Engineer: The starting design is a 64-residue minibinder against a glutathione transferase from Strongyloidea.

Target sequence: MVEQKHSYTLHYFDLRGRGEPIRLILEYYGVKYEDNRIAMDDWPKHKADAPLGQVPYLVVDEGKLTLSQTLAICRYLAKSVRPNFGGATKSDAARCDMYADAFMDLFSIGAKKDALFEQKYPNQMKTLEDHLNDNGGNNFVGKKTLWCDLVALCVLSLLEETKADILHNYPDLHKFYMNMRIRCNTSLTR

Starting binder: SRRARRELLDFLEDLAADIRFEIRAYRRQIRNGRDPRRLRRDLRELEAFLRAAERMIESLRRES

Here is the predicted structure of the unmutated complex.
Amino acid sequence: MVEQKHSYTLHYFDLRGRGEPIRLILEYYGVKYEDNRIAMDDWPKHKADAPLGQVPYLVVDEGKLTLSQTLAICRYLAKSVRPNFGGATKSDAARCDMYADAFMDLFSIGAKKDALFEQKYPNQMKTLEDHLNDNGGNNFVGKKTLWCDLVALCVLSLLEETKADILHNYPDLHKFYMNMRIRCNTSLTR
Amino acid sequence: SRRARRELLDFLEDLAADIRFEIRAYRRQIRNGRDPRRLRRDLRELEAFLRAAERMIESLRRES
């Protein structure tokens, strides 16, 4: 058993949103951290402390490193908490970046619910399904769960919960989603 | 400053959209019968959070 070498405090609001991928990574690997769920009234103080003035932000080792931006934080953690969780090769790491970015784009489309959502999401969902199938259907990259698969789970959960039958039109993404829920044994409490 | 106020408004409006996304998710799950006691509590908390964000947005718009 490897002792945890770093301390982590996550600062975000009390919702899934853009903080949940970070929480899921930490929970998935059993990493000890403080989950500081900040109140709206406290946001101005946290904005002053956050790099780039944004939440979520992660404080490492009591401030030796402080990071903003969801995917930058996820990537940092993927390289820090377990060997090869960020991808075994530079190409695998780049593919993880690409898929995580693509899923966060899909999150943003879902959140905005703009007039173009119904036009945009089907092509993006089908493209992601095709990439999943090109990699064998179980993971987006390689043969083990990597951090982009956890980002995918967070985004697909919100989409499935908000739009009736959205995953039924993408059966291979649907199967991936169901398997990821089992692998994570996650209780996305929200 | 006018720029700082605009940046804070943009942030709060994006946050409100994210909160509304989760509210939509919770409302649909409740309609579908998933564990309504826990989800109803969580939904009330999200709705209160959305109202807090909306009050800040409104206050900032009136200051200009």

How does it sit?

Analyst: Every structure and binding effect here is a prediction, however believable, and none is measured. The binder has two helices. On the first, Phe11 touches target Phe13, Trp43 and Val55, while Phe21 lies among target Phe107, Ala111 and Leu158. Binder Asp14, Asp18 and Glu22 form salt bridges with target Lys112, Arg18 and Arg16 respectively. The second helix covers target Met40. This design is our initial reference, the best so far against which a round is judged.

Engineer: What happens with F11V, L12I and R24Y on the first helix?

Analyst: Predicted affinity falls. Binder Val11 keeps target Trp43, which Ile12 now also touches, but cannot reach Phe13 or Val55. Binder Tyr24 removes a like-charge pairing with target Lys113 but loses the hydrogen bond to the Gly110 backbone. Either loss could be responsible.

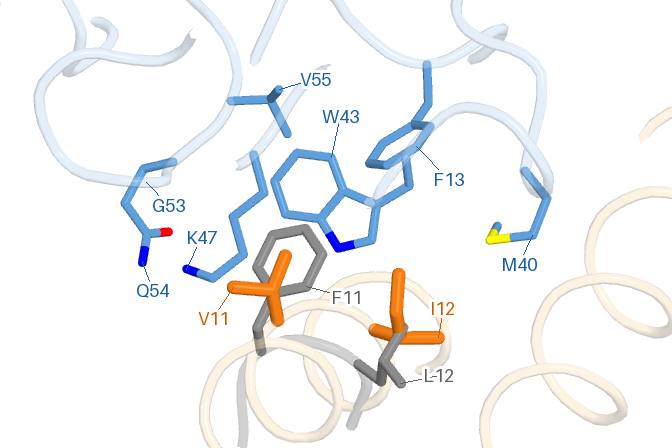
F11V and L12I near target Phe13, Trp43 and Val55, with old side chains gray, new ones orange and target residues blue. These views use one predicted model apiece and draw its polar contacts as dashes; the text follows the consensus of the predictions, so the two can differ.

Engineer: And D14E, A25R and A52W?

Analyst: The variant ranks about level with the reference. Binder Glu14 trades target Lys112 for Arg18, and Trp52 adds contact with target Trp43. Binder Arg25 pairs with target Glu161 but sits near the positive Arg16, which loses its salt bridge to binder Glu22. Gains and losses may cancel.

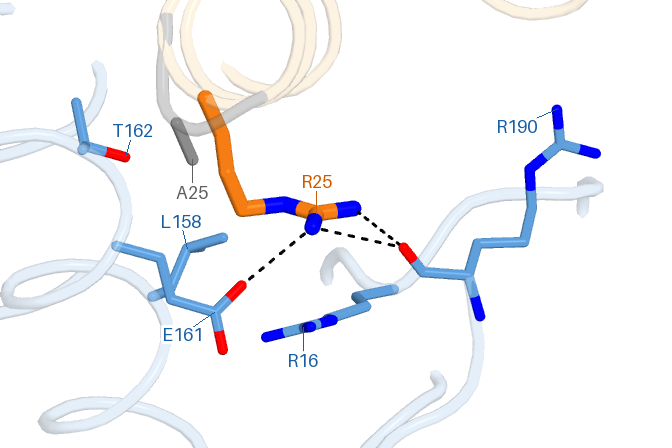
A25R with target Arg16, Leu158 and Glu161.

Engineer: How do F21M and Q29R fare?

Analyst: Predicted affinity hardly moves. Binder Met21 keeps the ring's contacts except target Thr162, suggesting that a flexible hydrophobic chain can serve here. Binder Arg29 turns a hydrogen bond with target Glu161 into a salt bridge, but brings positive charge near target Arg16.

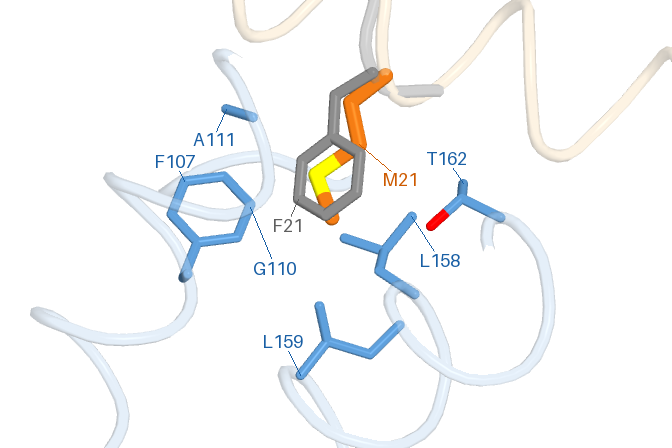
F21M among target Phe107, Ala111, Leu158 and Thr162.

Engineer: What about Y26F and R38V?

Analyst: They leave the ranking essentially unchanged. Binder residue 26 only grazes target Arg16, with or without its hydroxyl, and residue 38 on the second helix has no lasting target contact either way.

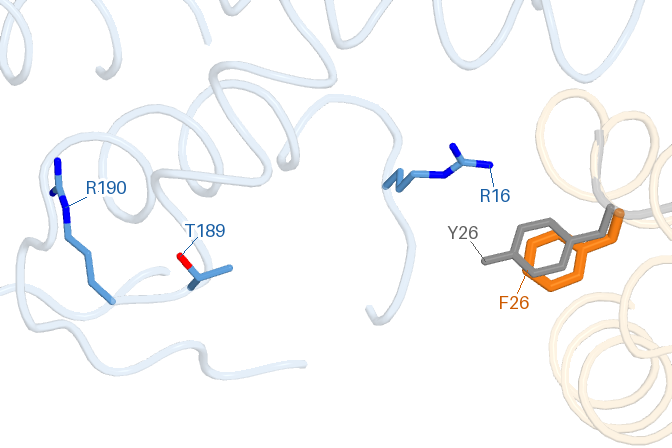
Y26F near target Arg16 and Arg190.

Engineer: Suppose the binder takes A17F and E22Y.

Analyst: It ranks far worse, and the prediction cannot place it reliably, so the new contacts are unknown. In the reference, binder Ala17 lies against target Ala111, where a ring may not fit. Tyrosine at 22 also removes the charge that pairs with target Arg16.

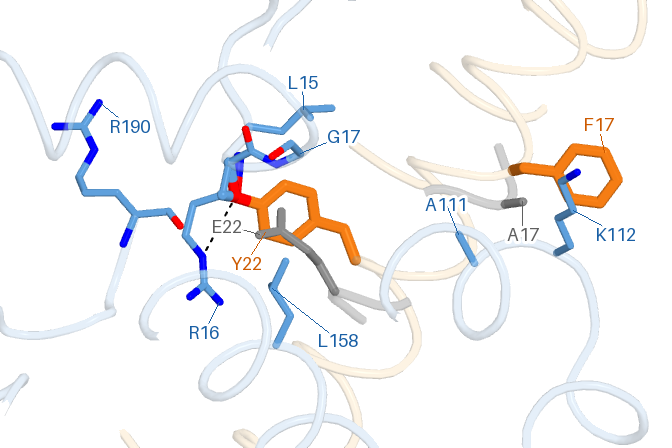
A17F and E22Y with target Leu15, Arg16 and Ala111.

Engineer: What do D18I, Q29R and D42E do?

Analyst: They come out even in the prediction. Binder Ile18 still touches target Arg18 and Phe107 but cannot form a salt bridge. Binder Asp14 switches from target Lys112 to Arg18, perhaps compensating. Binder Arg29 again approaches target Arg16, and residue 42 stays peripheral.

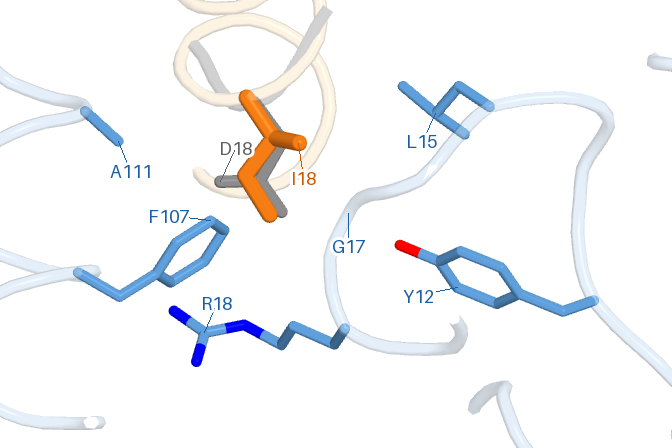
D18I beside target Arg18 and Phe107.

Engineer: And R28Q with N32R, toward the end of the first helix?

Analyst: Predicted affinity rises, and both mutations enter the reference. Binder Gln28 keeps only target Thr162, giving up the arginine's hydrogen bonds to the Glu160 and Glu161 backbone. Binder Arg32, where asparagine had no steady contact, takes over those bonds and adds a salt bridge to Glu160, as does binder Arg34. The arginine seems better placed one turn along, though neither mutation is tested alone.

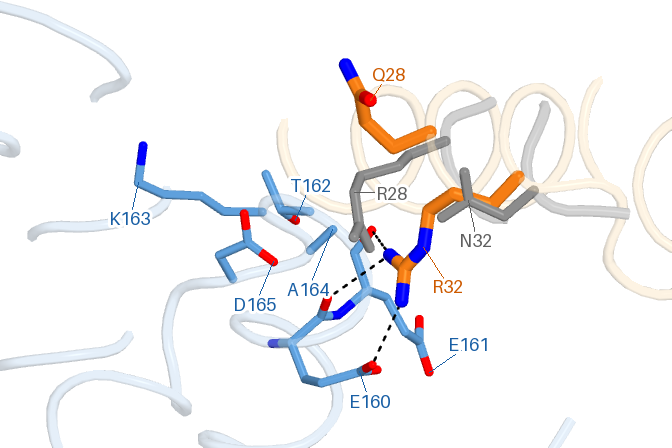
R28Q and N32R beside target Glu160, Glu161 and Thr162.

Engineer: From there, what about A25V, R34S and L46V?

Analyst: The variant scores far below the reference. Binder Ser34 loses the salt bridge to target Glu160, and Val46 withdraws from a marginal contact. Binder Val25 still touches target Glu161, but Gln29 loses its side-chain hydrogen bond there and Arg32 its backbone one. Branched valine, a poor helix former, may disturb this patch, though the contacts do not clearly explain so large a drop.

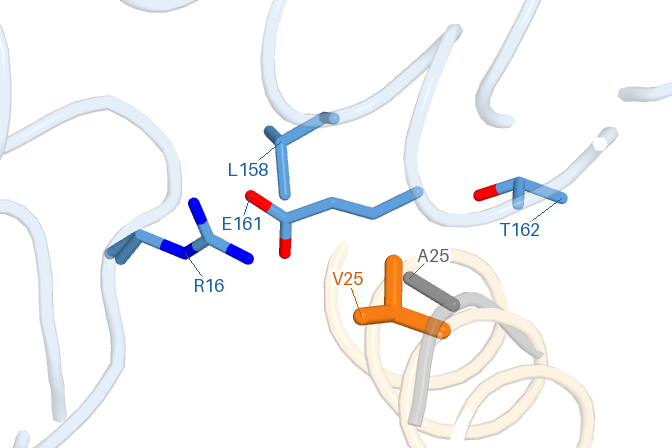
A25V near target Leu158, Glu161 and Thr162.

Engineer: How about R32H, R34K and A53Y?

Analyst: They are predicted to diminish binding sharply. Binder His32, shorter and mostly uncharged, loses the bonds to target Glu160 and Glu161, and Lys34 makes no steady contact. Binder Tyr53 hydrogen-bonds to the target Met40 backbone, but Ala52 loses Met40 and Phe49 loses target Phe13. Losing Arg32 probably hurts, and the added bulk may too.

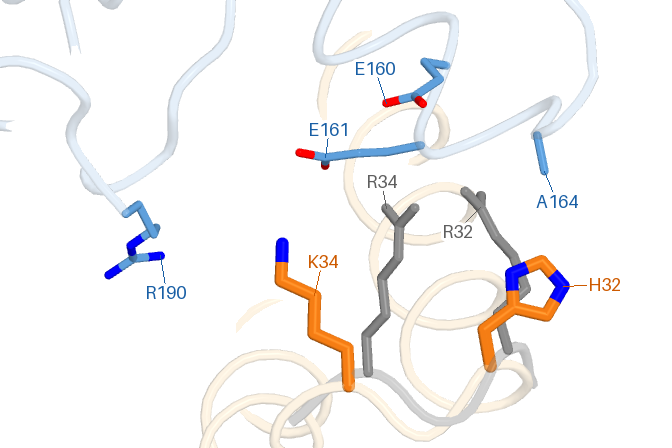
R32H and R34K with target Glu160, Glu161 and Ala164.

Engineer: What comes of D18F and Q28E?

Analyst: Predicted affinity holds roughly steady. Binder Phe18 spreads over target Gly17, Arg18, Phe107 and Ala111, while binder Asp14 picks up the salt bridge to Arg18. Binder Glu28 adds contact with target Glu161, but Arg32 loses its backbone bond there, possibly offsetting the extra packing.

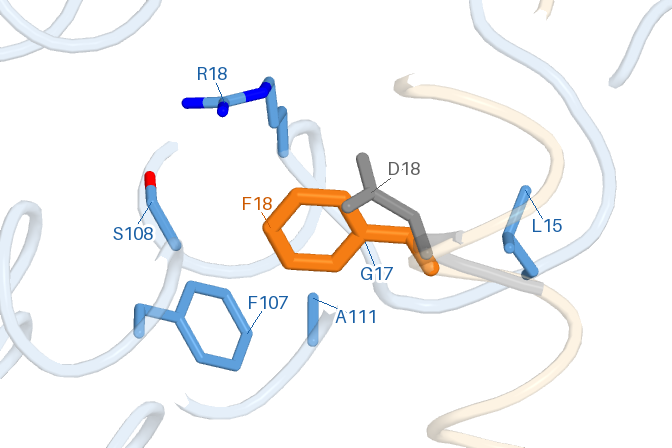
D18F among target Gly17, Arg18, Phe107 and Ala111.

Engineer: And F21Y together with E22A?

Analyst: That pair comes out behind in the prediction. Binder Tyr21 keeps the same neighbors as phenylalanine. Binder Ala22, however, loses the salt bridge to target Arg16, the backbone hydrogen bonds to Arg16 and Gly17, and the contact with target Leu15. That looks the likelier cause, although burying the tyrosine hydroxyl could also cost something.

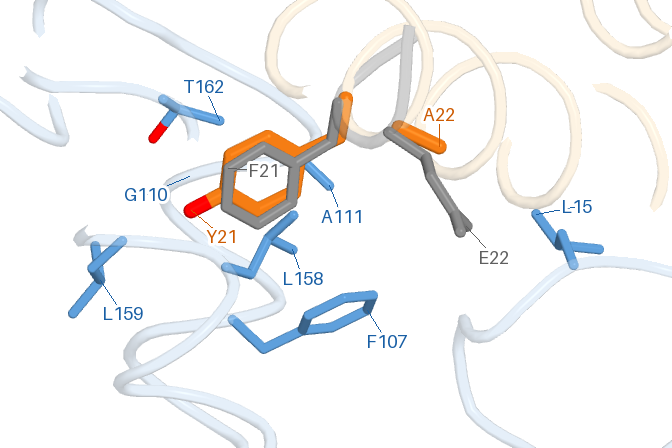
F21Y and E22A near target Leu15, Phe107 and Leu158.

Engineer: What is the effect of L15M, R38K and F49W?

Analyst: Predicted affinity falls steeply. Binder Met15 keeps target Phe13 and adds Met40, Trp49 keeps both and adds target Asp14, and Lys38 stays clear. These contacts do not explain the drop, and crowding between the helices is only a guess.

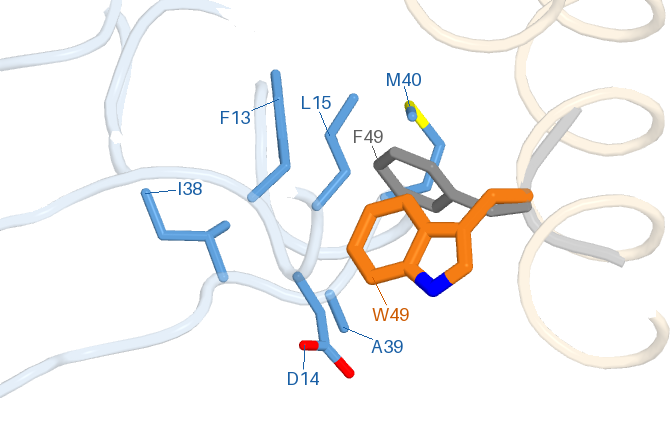
F49W beside target Phe13, Asp14 and Met40.

Engineer: What if the second helix takes R38D and F49E?

Analyst: It scores on a par with the reference. Binder Glu49 exchanges the ring's contacts with target Phe13 and Met40 for a hydrogen bond to the Met40 backbone, while binder Leu15 and Ala53 gain contact with Met40. Asp38 remains away from the target. A ring at 49 appears dispensable.

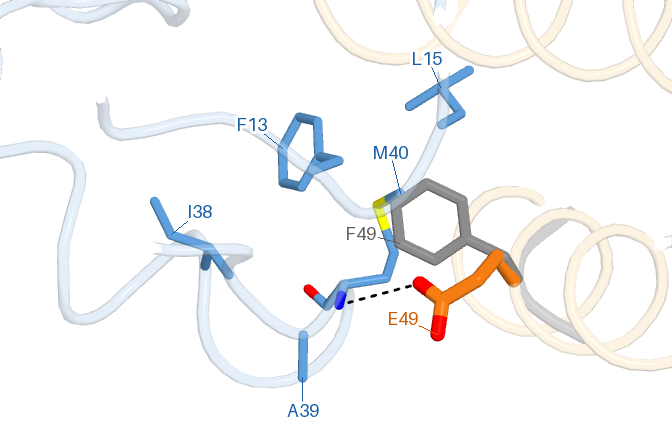
F49E near target Phe13 and Met40.

Engineer: How does D18I do when paired with R34E?

Analyst: The ranking is much the same. Binder Asp14 again takes over target Arg18 as Ile18 rests against it. Glu34, in the binder's loop, loses the salt bridge to target Glu160. Since even a charge reversal passes here, losing Arg34 probably does not account for the earlier large drops by itself.

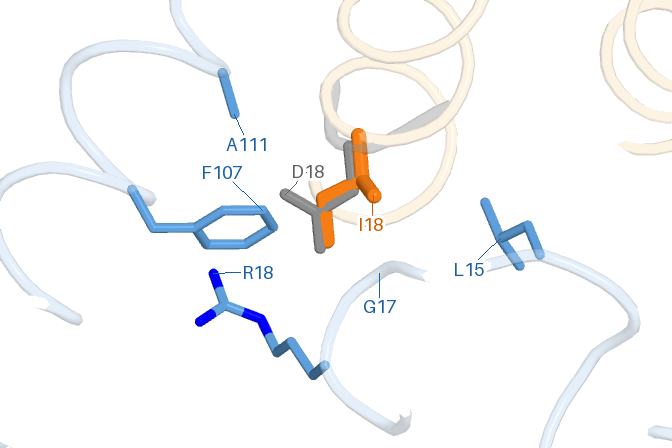
D18I with target Leu15, Arg18 and Phe107.

Engineer: And L15Y, F21K and R34E?

Analyst: This variant comes out far behind in the prediction, with no dependable binding arrangement. R34E was tolerated before, which points toward the other mutations. Binder Lys21 would put a charge among target Phe107, Ala111 and Leu158, and Tyr15 might crowd target Phe13.

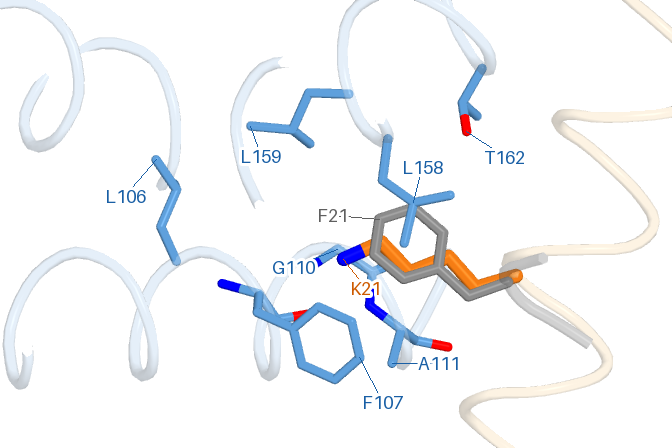
F21K, with the variant laid onto the earlier design's pose, among target Phe107, Ala111 and Leu158.

Engineer: What do F11Y and E45Q give?

Analyst: There is little change in predicted affinity. Binder Tyr11 keeps target Trp43 and loses Phe13, but reaches Gln54 and hydrogen-bonds to the Val55 backbone. Binder Gln45 removes a negative charge near target Asp14, with no evident net benefit.

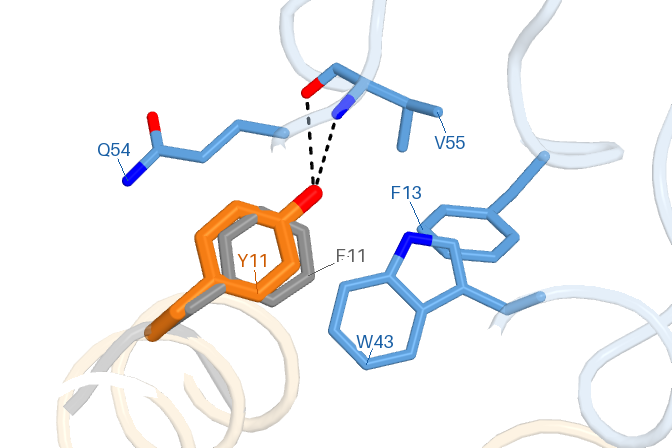
F11Y with target Phe13, Trp43, Gln54 and Val55.

Engineer: How do E22Y, R32E and E45D turn out?

Analyst: They rank worse. Binder Tyr22 extends to target Phe107 and Leu158 and keeps the Gly17 backbone bond, but loses the salt bridge and hydrogen bond to Arg16. Binder Glu32 forfeits the bonds to target Glu160 and Glu161, as expected for an acid facing acids. Asp45 makes no steady contact. Because Tyr22 can be accommodated here, A17F becomes the stronger suspect for the earlier loss of a reliable placement.

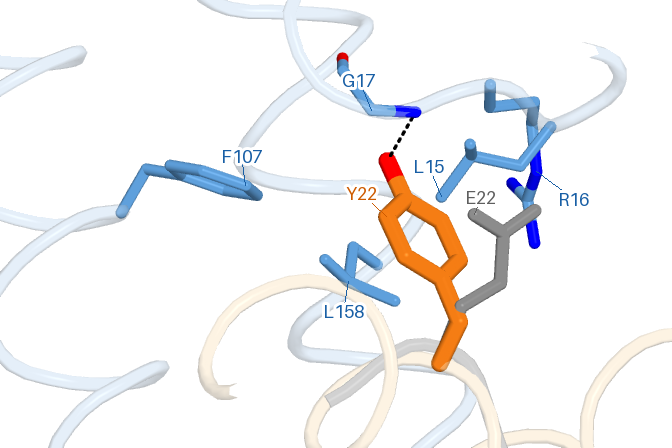
E22Y among target Arg16, Gly17, Phe107 and Leu158.

Engineer: What about L8E, M56Q and R62A?

Analyst: These are predicted to boost binding, and they join the reference. Binder Leu8 only rested against target Lys47, whereas Glu8 forms a salt bridge with it and a hydrogen bond to Trp43. Binder Gln56 replaces nonpolar contact with target Met40 by a backbone hydrogen bond and touches Pro44, while binder Leu15 and Ala53 now meet Met40. Residue 62 stays off the interface. The new polar bonds plausibly explain the gain, but the credit cannot be divided.

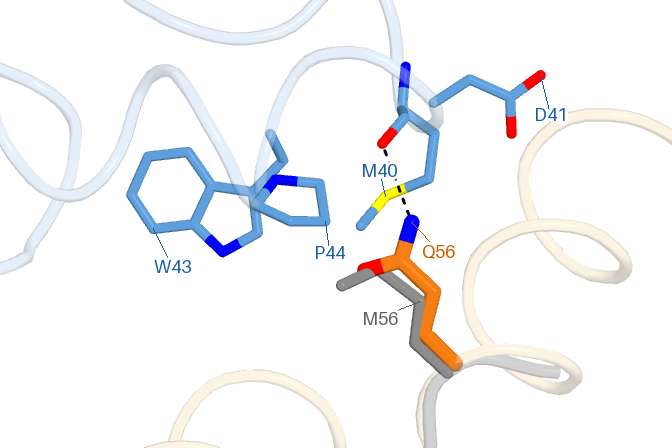
M56Q beside target Met40, Trp43 and Pro44.

Engineer: Which design is best overall?

Analyst: The one carrying L8E, R28Q, N32R, M56Q and R62A. It ranks better than the start, and its interface is confidently predicted.

Final binder: SRRARREELDFLEDLAADIRFEIRAYRQQIRRGRDPRRLRRDLRELEAFLRAAERQIESLRAES

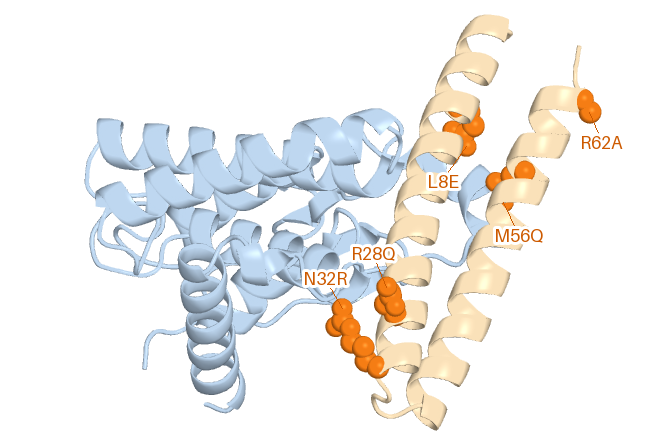
The whole final complex, with the target pale blue, the binder pale orange and side chains that differ from the start as orange spheres.

Engineer: So what does this target want from a binder?

Analyst: The predictions favor a first helix with hydrophobic anchors and well-placed charges. Binder position 11 suits an aromatic ring against target Trp43, and position 21 suits phenylalanine or methionine by target Phe107 and Leu158. Glutamate is favored at 22 for the target's Arg16 loop, arginine at 32 for target Glu160 and Glu161, and glutamate at 8 for target Lys47. On the second helix, glutamine at 56 can bond to the target Met40 backbone.

Binder position 18 accepts hydrophobic residues, with Asp14 taking over target Arg18, and positions 26 and 38 look permissive. Since mutations always come in groups, the warnings are inferences. The predictions argue against replacing Glu22 or Arg32, putting valine at 11 or 25, burying a charge at 21, and adding bulk at 15, 17, 49 or 53.